A lone tyrosine stands among the helical residues of this site on a Ramlibacter GreA/GreB family elongation factor, near a short hydrophobic strand.

Target sequence: MQSFVPRPPGRIVTQTDYVHLTRLLREGGPELPGASEVELALREGVLLASSSVAPGVVTMGAQVFLVGDADEPPTQVTLVYPQDADSASGRISVLSPLGAGLFGLSVGETASWRAFGRVHSARIVSVLAKHANARGVAP

Starting nanobody: QVQLQESGGGLVQPGGSLRLSCAASGDVSDIVSMGWYRQSPGKQRELVATINIRGNTYHVYSVKGRFTISRENAKNAWYLQMNSLKPEDTGVYYCHAFDWDDDESWGQGTQVTVSS

Predicted complex (target, then binder):
Amino acid sequence: MQSFVPRPPGRIVTQTDYVHLTRLLREGGPELPGASEVELALREGVLLASSSVAPGVVTMGAQVFLVGDADEPPTQVTLVYPQDADSASGRISVLSPLGAGLFGLSVGETASWRAFGRVHSARIVSVLAKHANARGVAP
Amino acid sequence: QVQLQESGGGLVQPGGSLRLSCAASGDVSDIVSMGWYRQSPGKQRELVATINIRGNTYHVYSVKGRFTISRENAKNAWYLQMNSLKPEDTGVYYCHAFDWDDDESWGQGTQVTVSS
Repeated sequence: MQSFVPRPPGRIVTQTDYVHLTRLLREGGPELPGASEVELALREGVLLASSSVAPGVVTMGAQVFLVGDADEPPTQVTLVYPQDADSASGRISVLSPLGAGLFGLSVGETASWRAFGRVHSARIVSVLAKHANARGVAP
Repeated sequence: QVQLQESGGGLVQPGGSLRLSCAASGDVSDIVSMGWYRQSPGKQRELVATINIRGNTYHVYSVKGRFTISRENAKNAWYLQMNSLKPEDTGVYYCHAFDWDDDESWGQGTQVTVSS
């Protein structure tokens, strides 16, 4: 709707995230609302070497700044595995609706998720990737 | 555990074609995804194309329609057909694979030079 250029295909998935999330979904992932969306991202996403991922991609461990509707405050979340989730600190499970909606998207894209009987959306305005800090610049 | 050997690079004029090959040996049964990356002078290594074990391919926008990644399962090899080459395609091309244990392998690189 907002661009003359077609939207990029698929989600961007690092090798590390691919391996670990595939294992999670096969061997103990709960049947949560986000599981099928993450599974689709793994199946159809752009798989690339973790050292080659752009800093603005939402990877596991990333801190993500979101801007939603005008009536909602901007938020910061950290994308984590389900066992590390803690809503009080903003650590959201990748298998939650919001987490699955964010995974593999990039700065400038809009995440959508269903919660509490309605569809929410938010634009990704910045990403601080955990692994990008270890390998290079990611602010 | 996986060893990768590239071949097929060289010097070519603009508009020409090259075919890069990557042969894998070692524990090849665990390979999840295969790809080609390039490093142009003064730049970071960047993705060119990938193909996964299901055959799904991706090509970056700058090469789409000109380059085609493919694989030959029987030979544990994958290829990059490069057509309509431009000076901007000049660089060292690396093949890459990763496996189910999150282990990755890189080839040593093959030079592609597109010179008018």

Numbering runs sequentially along each chain and follows no antibody scheme. All structures, and every rise or fall in binding, were computed predictions that no measurement checked.

## Trial 1: position 100

In CDR3, W became M at position 100. The tryptophan had rested against target Y18 and T22, its backbone hydrogen-bonded to R23. The predicted effect was positive, and the variant became the parent sequence for further mutations. Methionine kept those contacts and added target V19, perhaps because a flexible chain fitted the helix more closely.

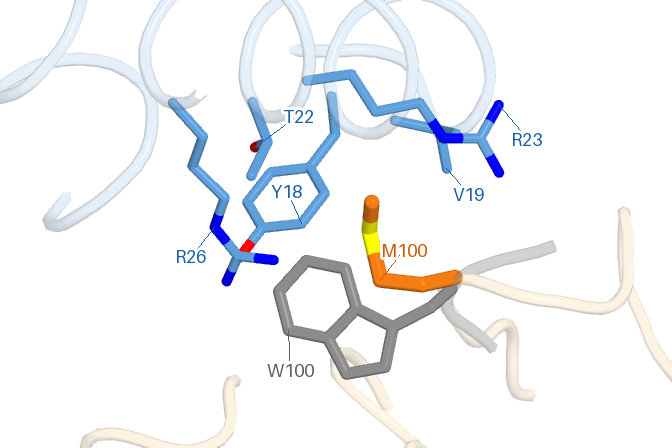
W to M at position 100 beside target Y18, V19 and T22, with the old side chain gray, the new orange and target residues blue. Dashes in these pictures mark polar contacts in a single prediction; the text follows the consensus of the predictions, so the two can differ.

## Trial 2: positions 98 and 103

F to Y at position 98 accompanied D to T at 103. Binder F98 had contacted target Q15, Y18 and L47, while D103 grazed Q15. The predicted effect was negative, so neither was kept. Y98 hydrogen-bonded to target T16, but the pose shifted and bonds to the backbone of target L47 and A49 disappeared, possibly outweighing that gain.

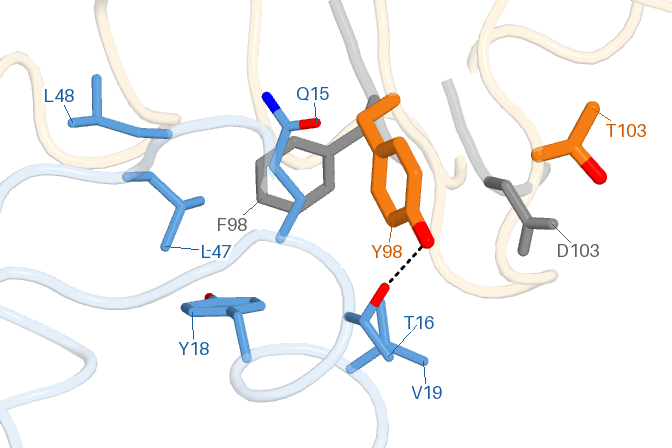
F to Y at 98 and D to T at 103, near target Q15, T16 and V19.

## Trial 3: positions 52, 58 and 99

The mutations were N to W at position 52, Y to F at 58 and D to M at 99. Binder N52 had bonded to the target's R43 backbone and touched L47, Y58 lay against V46, and D99 brushed V19. A strongly negative predicted effect left the parent sequence standing. No reliable pose emerged, so contacts offered no explanation.

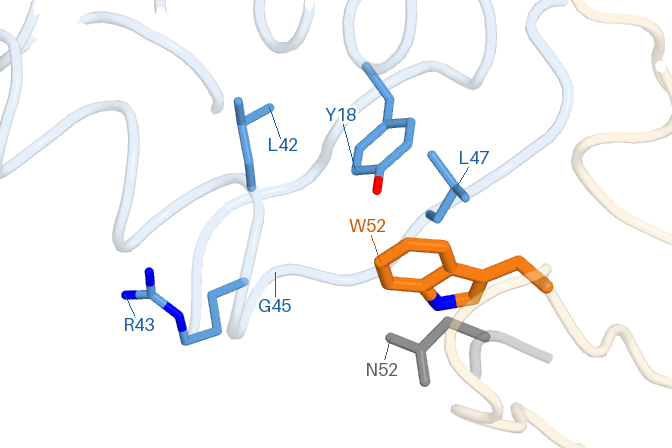
N to W at 52, with target R43, G45 and L47.

## Trial 4: positions 33, 58 and 98

This trial combined S to G at position 33, Y to K at 58 and F to S at 98. Binder S33 had hydrogen-bonded to the target's L47 backbone, and the two rings covered target V46, Q15, Y18 and L47. The predicted effect was strongly negative, and the set was dropped. The binder could not be placed reliably; removing two aromatic surfaces was one plausible cause.

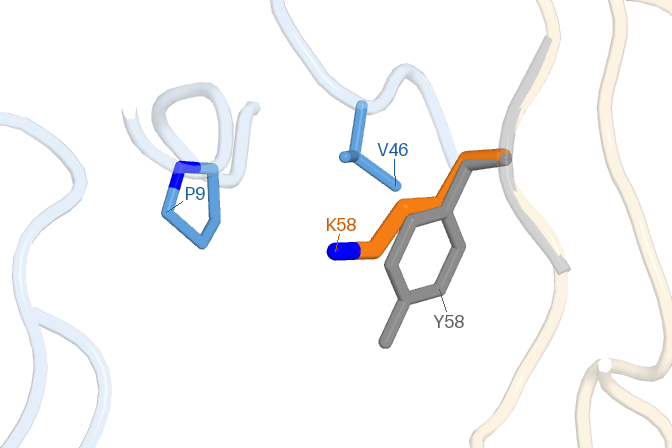
Y to K at 58, overlaid on the earlier pose beside target P9 and V46.

## Trial 5: position 102

D changed to E at position 102, where aspartate had no lasting target contact. The predicted effect was neutral, and the parent sequence stayed. The longer side chain reached target V19, hydrogen-bonded to H20 and formed a salt bridge with R23. Lost bonds to the backbone of target L47 and A49 may have cancelled the benefit.

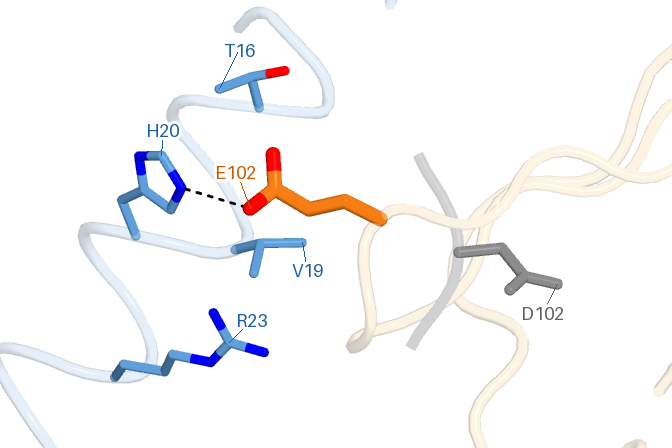
D to E at 102, facing target V19, H20 and R23.

## Trial 6: positions 54, 56 and 102

R to F at position 54 and N to R at 56 joined D to E at 102. Binder R54 had pressed against the like-charged target R43, N56 skimmed R43 and E44, and D102 had no steady partner. The predicted effect was positive, and all three were carried forward.

In a shifted pose, F54 lay on target R43, R56 bonded to the E44 backbone, and E102 bonded to T16 and H20. Since E102 alone had been neutral, the CDR2 pair probably contributed, perhaps by relieving charge repulsion.

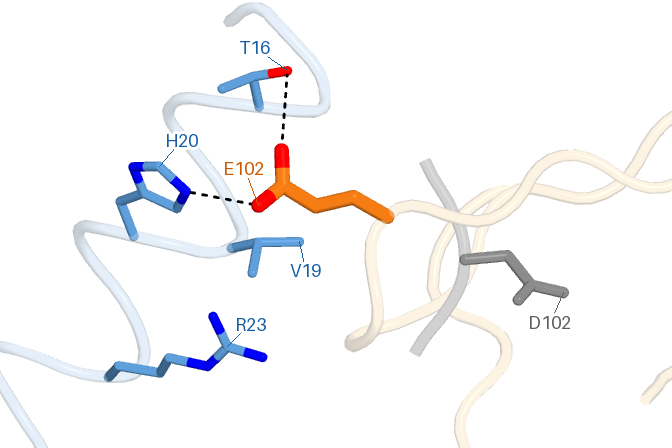
D to E at 102, with target T16, V19, H20 and R23.

## Trial 7: position 58

Y became N at position 58, whose ring had spanned target V46 and L48. This single mutation had a strongly negative predicted effect and was discarded. Asparagine reached only V46, and binder E102 lost its bond to target T16. A small polar amide was probably poor cover for the hydrophobic strand.

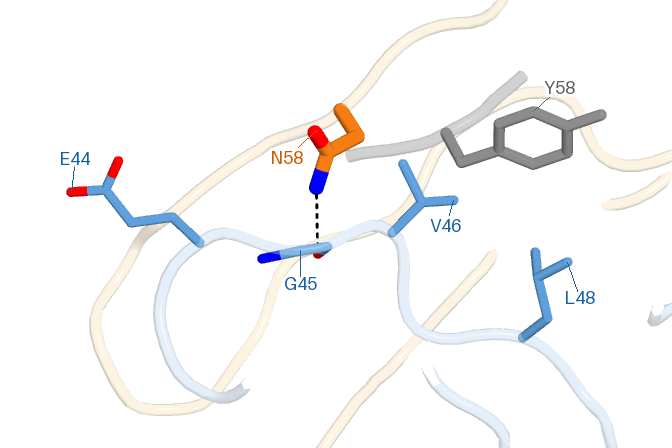
Y to N at 58, beside target V46 and L48.

## Trial 8: positions 50 and 98

T to Y at position 50 was paired with F to Y at 98. Binder T50 had lightly touched target L47 and L48, and F98 leaned on Q15. The predicted effect was strongly negative, and neither was retained. Without a dependable pose the cause stayed unclear, although tyrosine at 98 had now appeared in two unfavorable pairs.

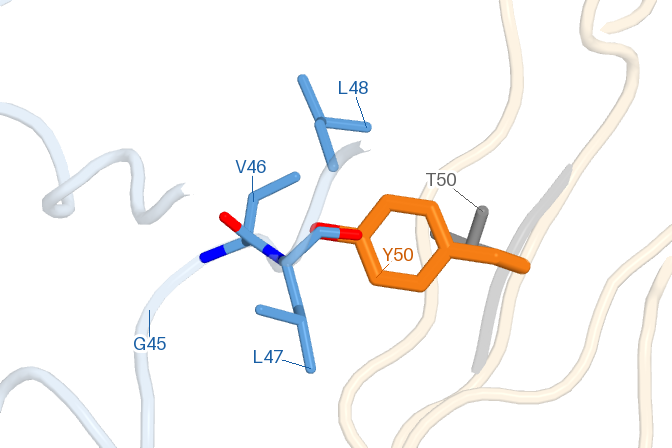
T to Y at 50, superimposed on the earlier pose near target V46, L47 and L48.

## Trial 9: position 33

In CDR1, S changed to N at position 33. Serine had hydrogen-bonded to target Q15 and contacted L47. With a positive predicted effect, the mutation entered the parent sequence. Asparagine preserved both contacts and added a bond to the L47 backbone, while binder N52 gained one to the target's G45 backbone. The longer amide apparently bridged helix and strand.

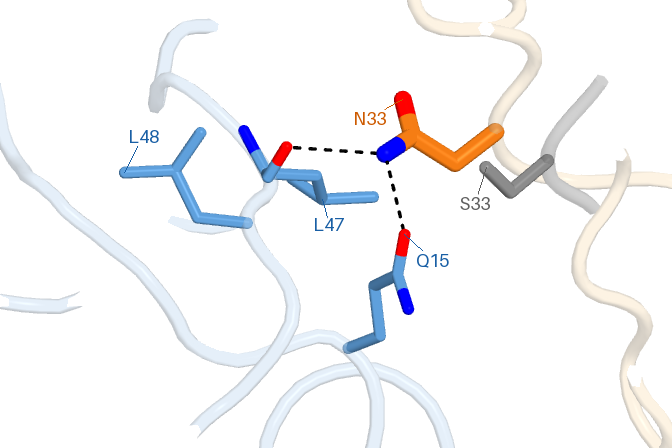
S to N at 33, with target Q15, L47 and L48.

## Trial 10: positions 56, 57 and 98

R to A at position 56 came with T to S at 57 and F to E at 98. Binder R56 had engaged target E44 and V46, T57 grazed V46, and F98 covered Q15 and V19. The predicted effect was strongly negative, so the parent sequence remained. The binder adopted a different pose, with A56 on target Y18 and E98 by target T16 and S50. Losing contacts on both helix and strand may have unseated it.

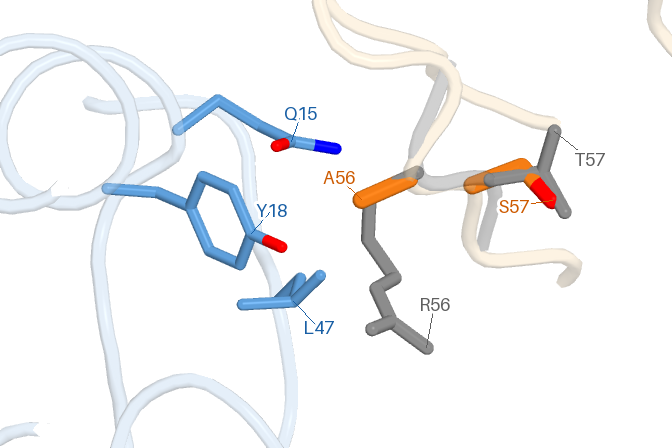
R to A at 56 and T to S at 57 near target Q15, Y18 and L47, with the old binder laid onto the new pose.

## Trial 11: positions 52 and 54

The mutations were N to D at position 52 and F to W at 54. Binder N52 had bonded to the target's G45 backbone, and F54 touched Y18 and R43. The pair was rejected for a strongly negative predicted effect. Tryptophan kept the same partners, but D52 lost the backbone bond. Aspartate cannot donate a hydrogen bond as asparagine does, a possible cause, though the larger ring could also have mattered.

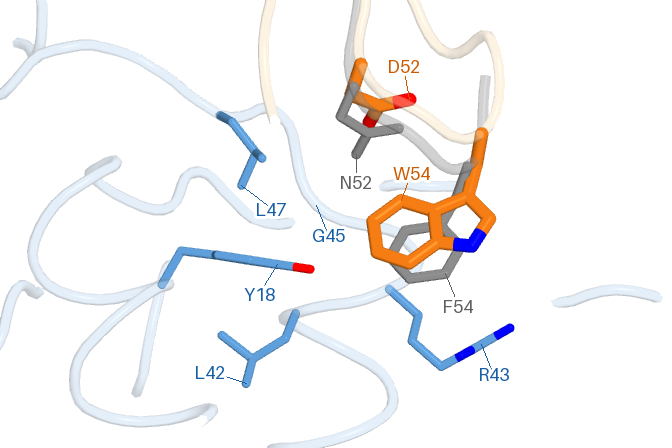
N to D at 52 and F to W at 54, near target Y18, R43 and G45.

## Trial 12: positions 52 and 56

N became E at position 52, and R became K at 56. The old residues had bonded to the backbone of target G45 and E44, respectively. Here the predicted effect was negative, and both mutations were dropped. Neither bond survived, leaving E52 against target L47 and K56 against V46. Placing a carboxylate beside leucine may have added to the cost.

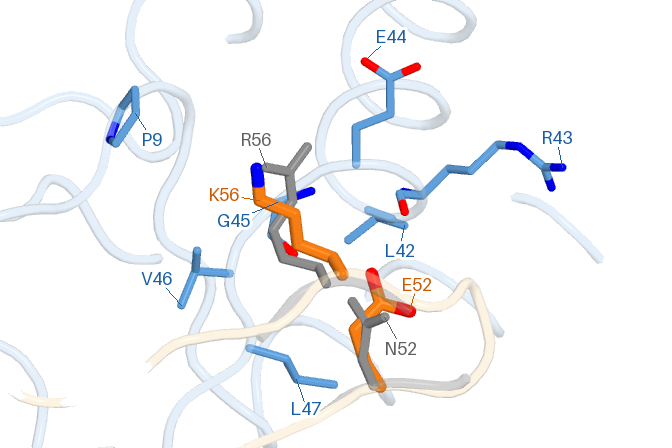
N to E at 52 and R to K at 56, along target E44, G45, V46 and L47.

## Trial 13: position 57

T changed to I at position 57, which had only brushed target V46. The predicted effect was negligible, and threonine stayed. Isoleucine made the same marginal contact, suggesting that this side chain lay outside the working interface.

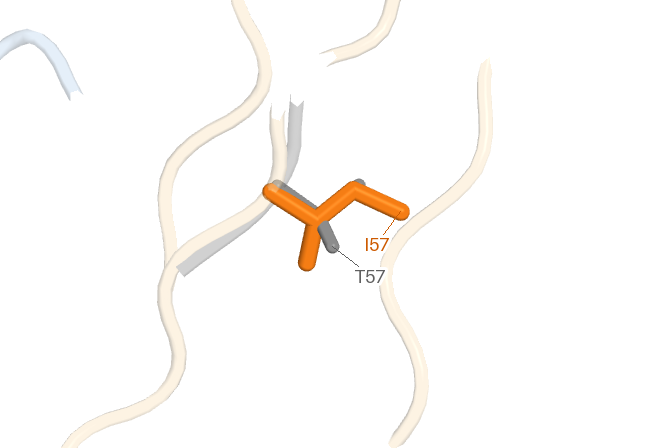
T to I at 57, with no target residue near enough to draw.

## Trial 14: positions 54 and 56

F to I at position 54 accompanied R to K at 56. Binder F54 had touched target Y18 and R43, and R56 had held E44 and V46. Predicted binding was essentially unchanged, and the parent sequence was kept. I54 contacted target R43 and E44, while K56 retained only V46. Unless isoleucine compensated, lysine was tolerable, which pointed to E52 as the likelier liability in trial 12.

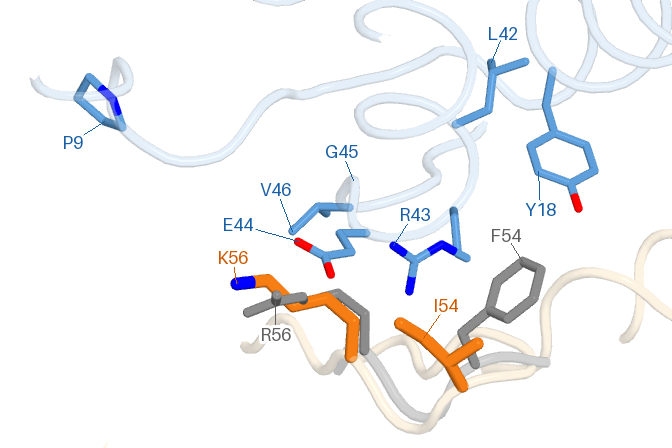
F to I at 54 and R to K at 56, beside target R43, E44 and V46.

## Trial 15: positions 52 and 53

N to S at position 52 was combined with I to E at 53. Binder N52 had bonded to the target's G45 backbone, and I53 scarcely reached Y18. The predicted effect was positive, and both joined the parent sequence. S52 settled against target L47, E53 hydrogen-bonded to Y18, and binder R56 gained contact with G45. The new tyrosine bond or the smaller serine could have helped; neither was tested alone.

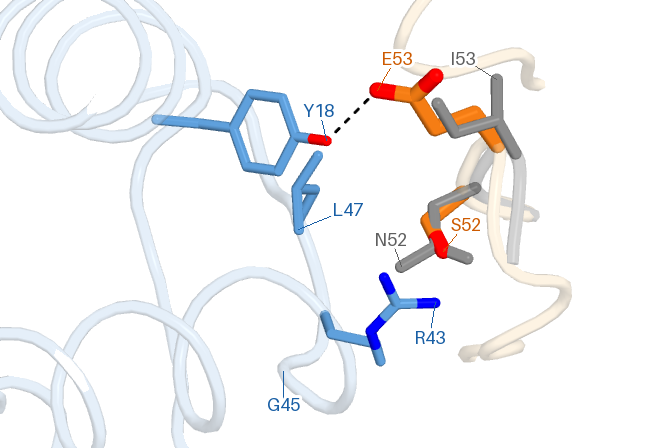
N to S at 52 and I to E at 53, with target Y18, G45 and L47.

## Trial 16: positions 50 and 56

T became L at position 50, and R became H at 56. Binder T50 had bonded to the target's L47 backbone, while R56 bonded to the E44 backbone and lay along G45 and V46. The pair had a negative predicted effect and was not kept. L50 touched target L48 and H56 touched E44, which probably failed to repay the two lost backbone bonds.

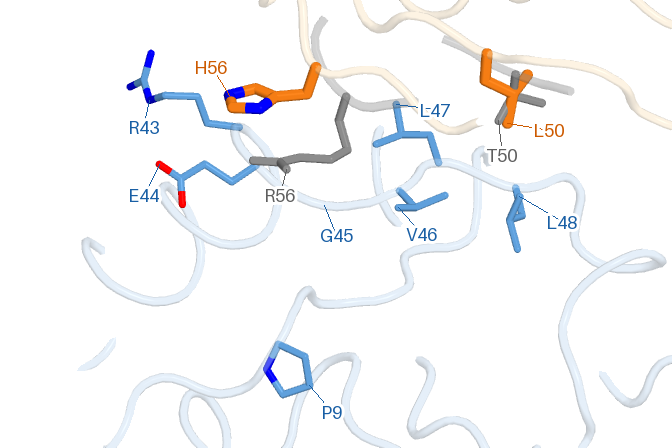
T to L at 50 and R to H at 56, near target E44, V46, L47 and L48.

## The resulting design

The best design came from trial 15 and was predicted to bind far better than the start. It carried the new residues N33, S52, E53, F54, R56, M100 and E102.

Final sequence: QVQLQESGGGLVQPGGSLRLSCAASGDVSDIVNMGWYRQSPGKQRELVATISEFGRTYHVYSVKGRFTISRENAKNAWYLQMNSLKPEDTGVYYCHAFDMDEDESWGQGTQVTVSS

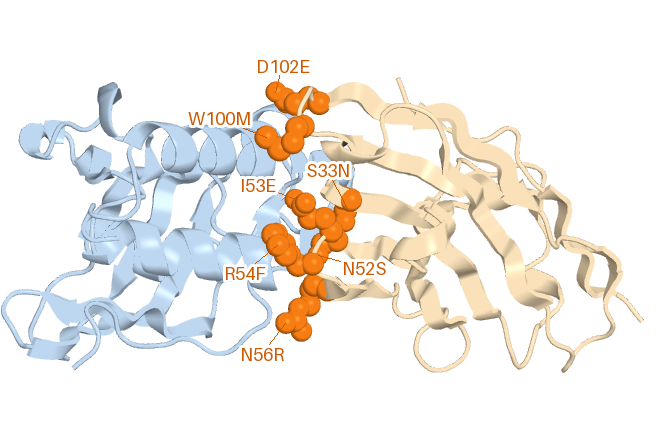
The whole final complex, with the target pale blue, the binder pale orange and side chains that differ from the start as orange spheres.

## What the target wants

Along target E44 to L48, the predictions favored hydrogen bonds to the backbone, supplied by binder N33, T50 and R56, together with an aromatic Y58 over V46 and L48. Single mutations supported N33 and Y58 directly. Nearby, they favored a small neutral residue at binder 52, glutamate at 53 facing target Y18, and a hydrophobic side chain at 54 against target R43.

On the helix from target Q15 to R23, the preferred binder placed F98 on Q15, flexible M100 on V19 and T22, D101 in a salt bridge with R23, and E102 against T16 and H20.

The predictions argued most directly against replacing the ring at binder 58 with asparagine. Less certainly, because these came in combinations, they disfavored acidic or bulky residues at 52, large residues at 50, a positive charge at 54, alanine or histidine at 56, and polar replacements for F98.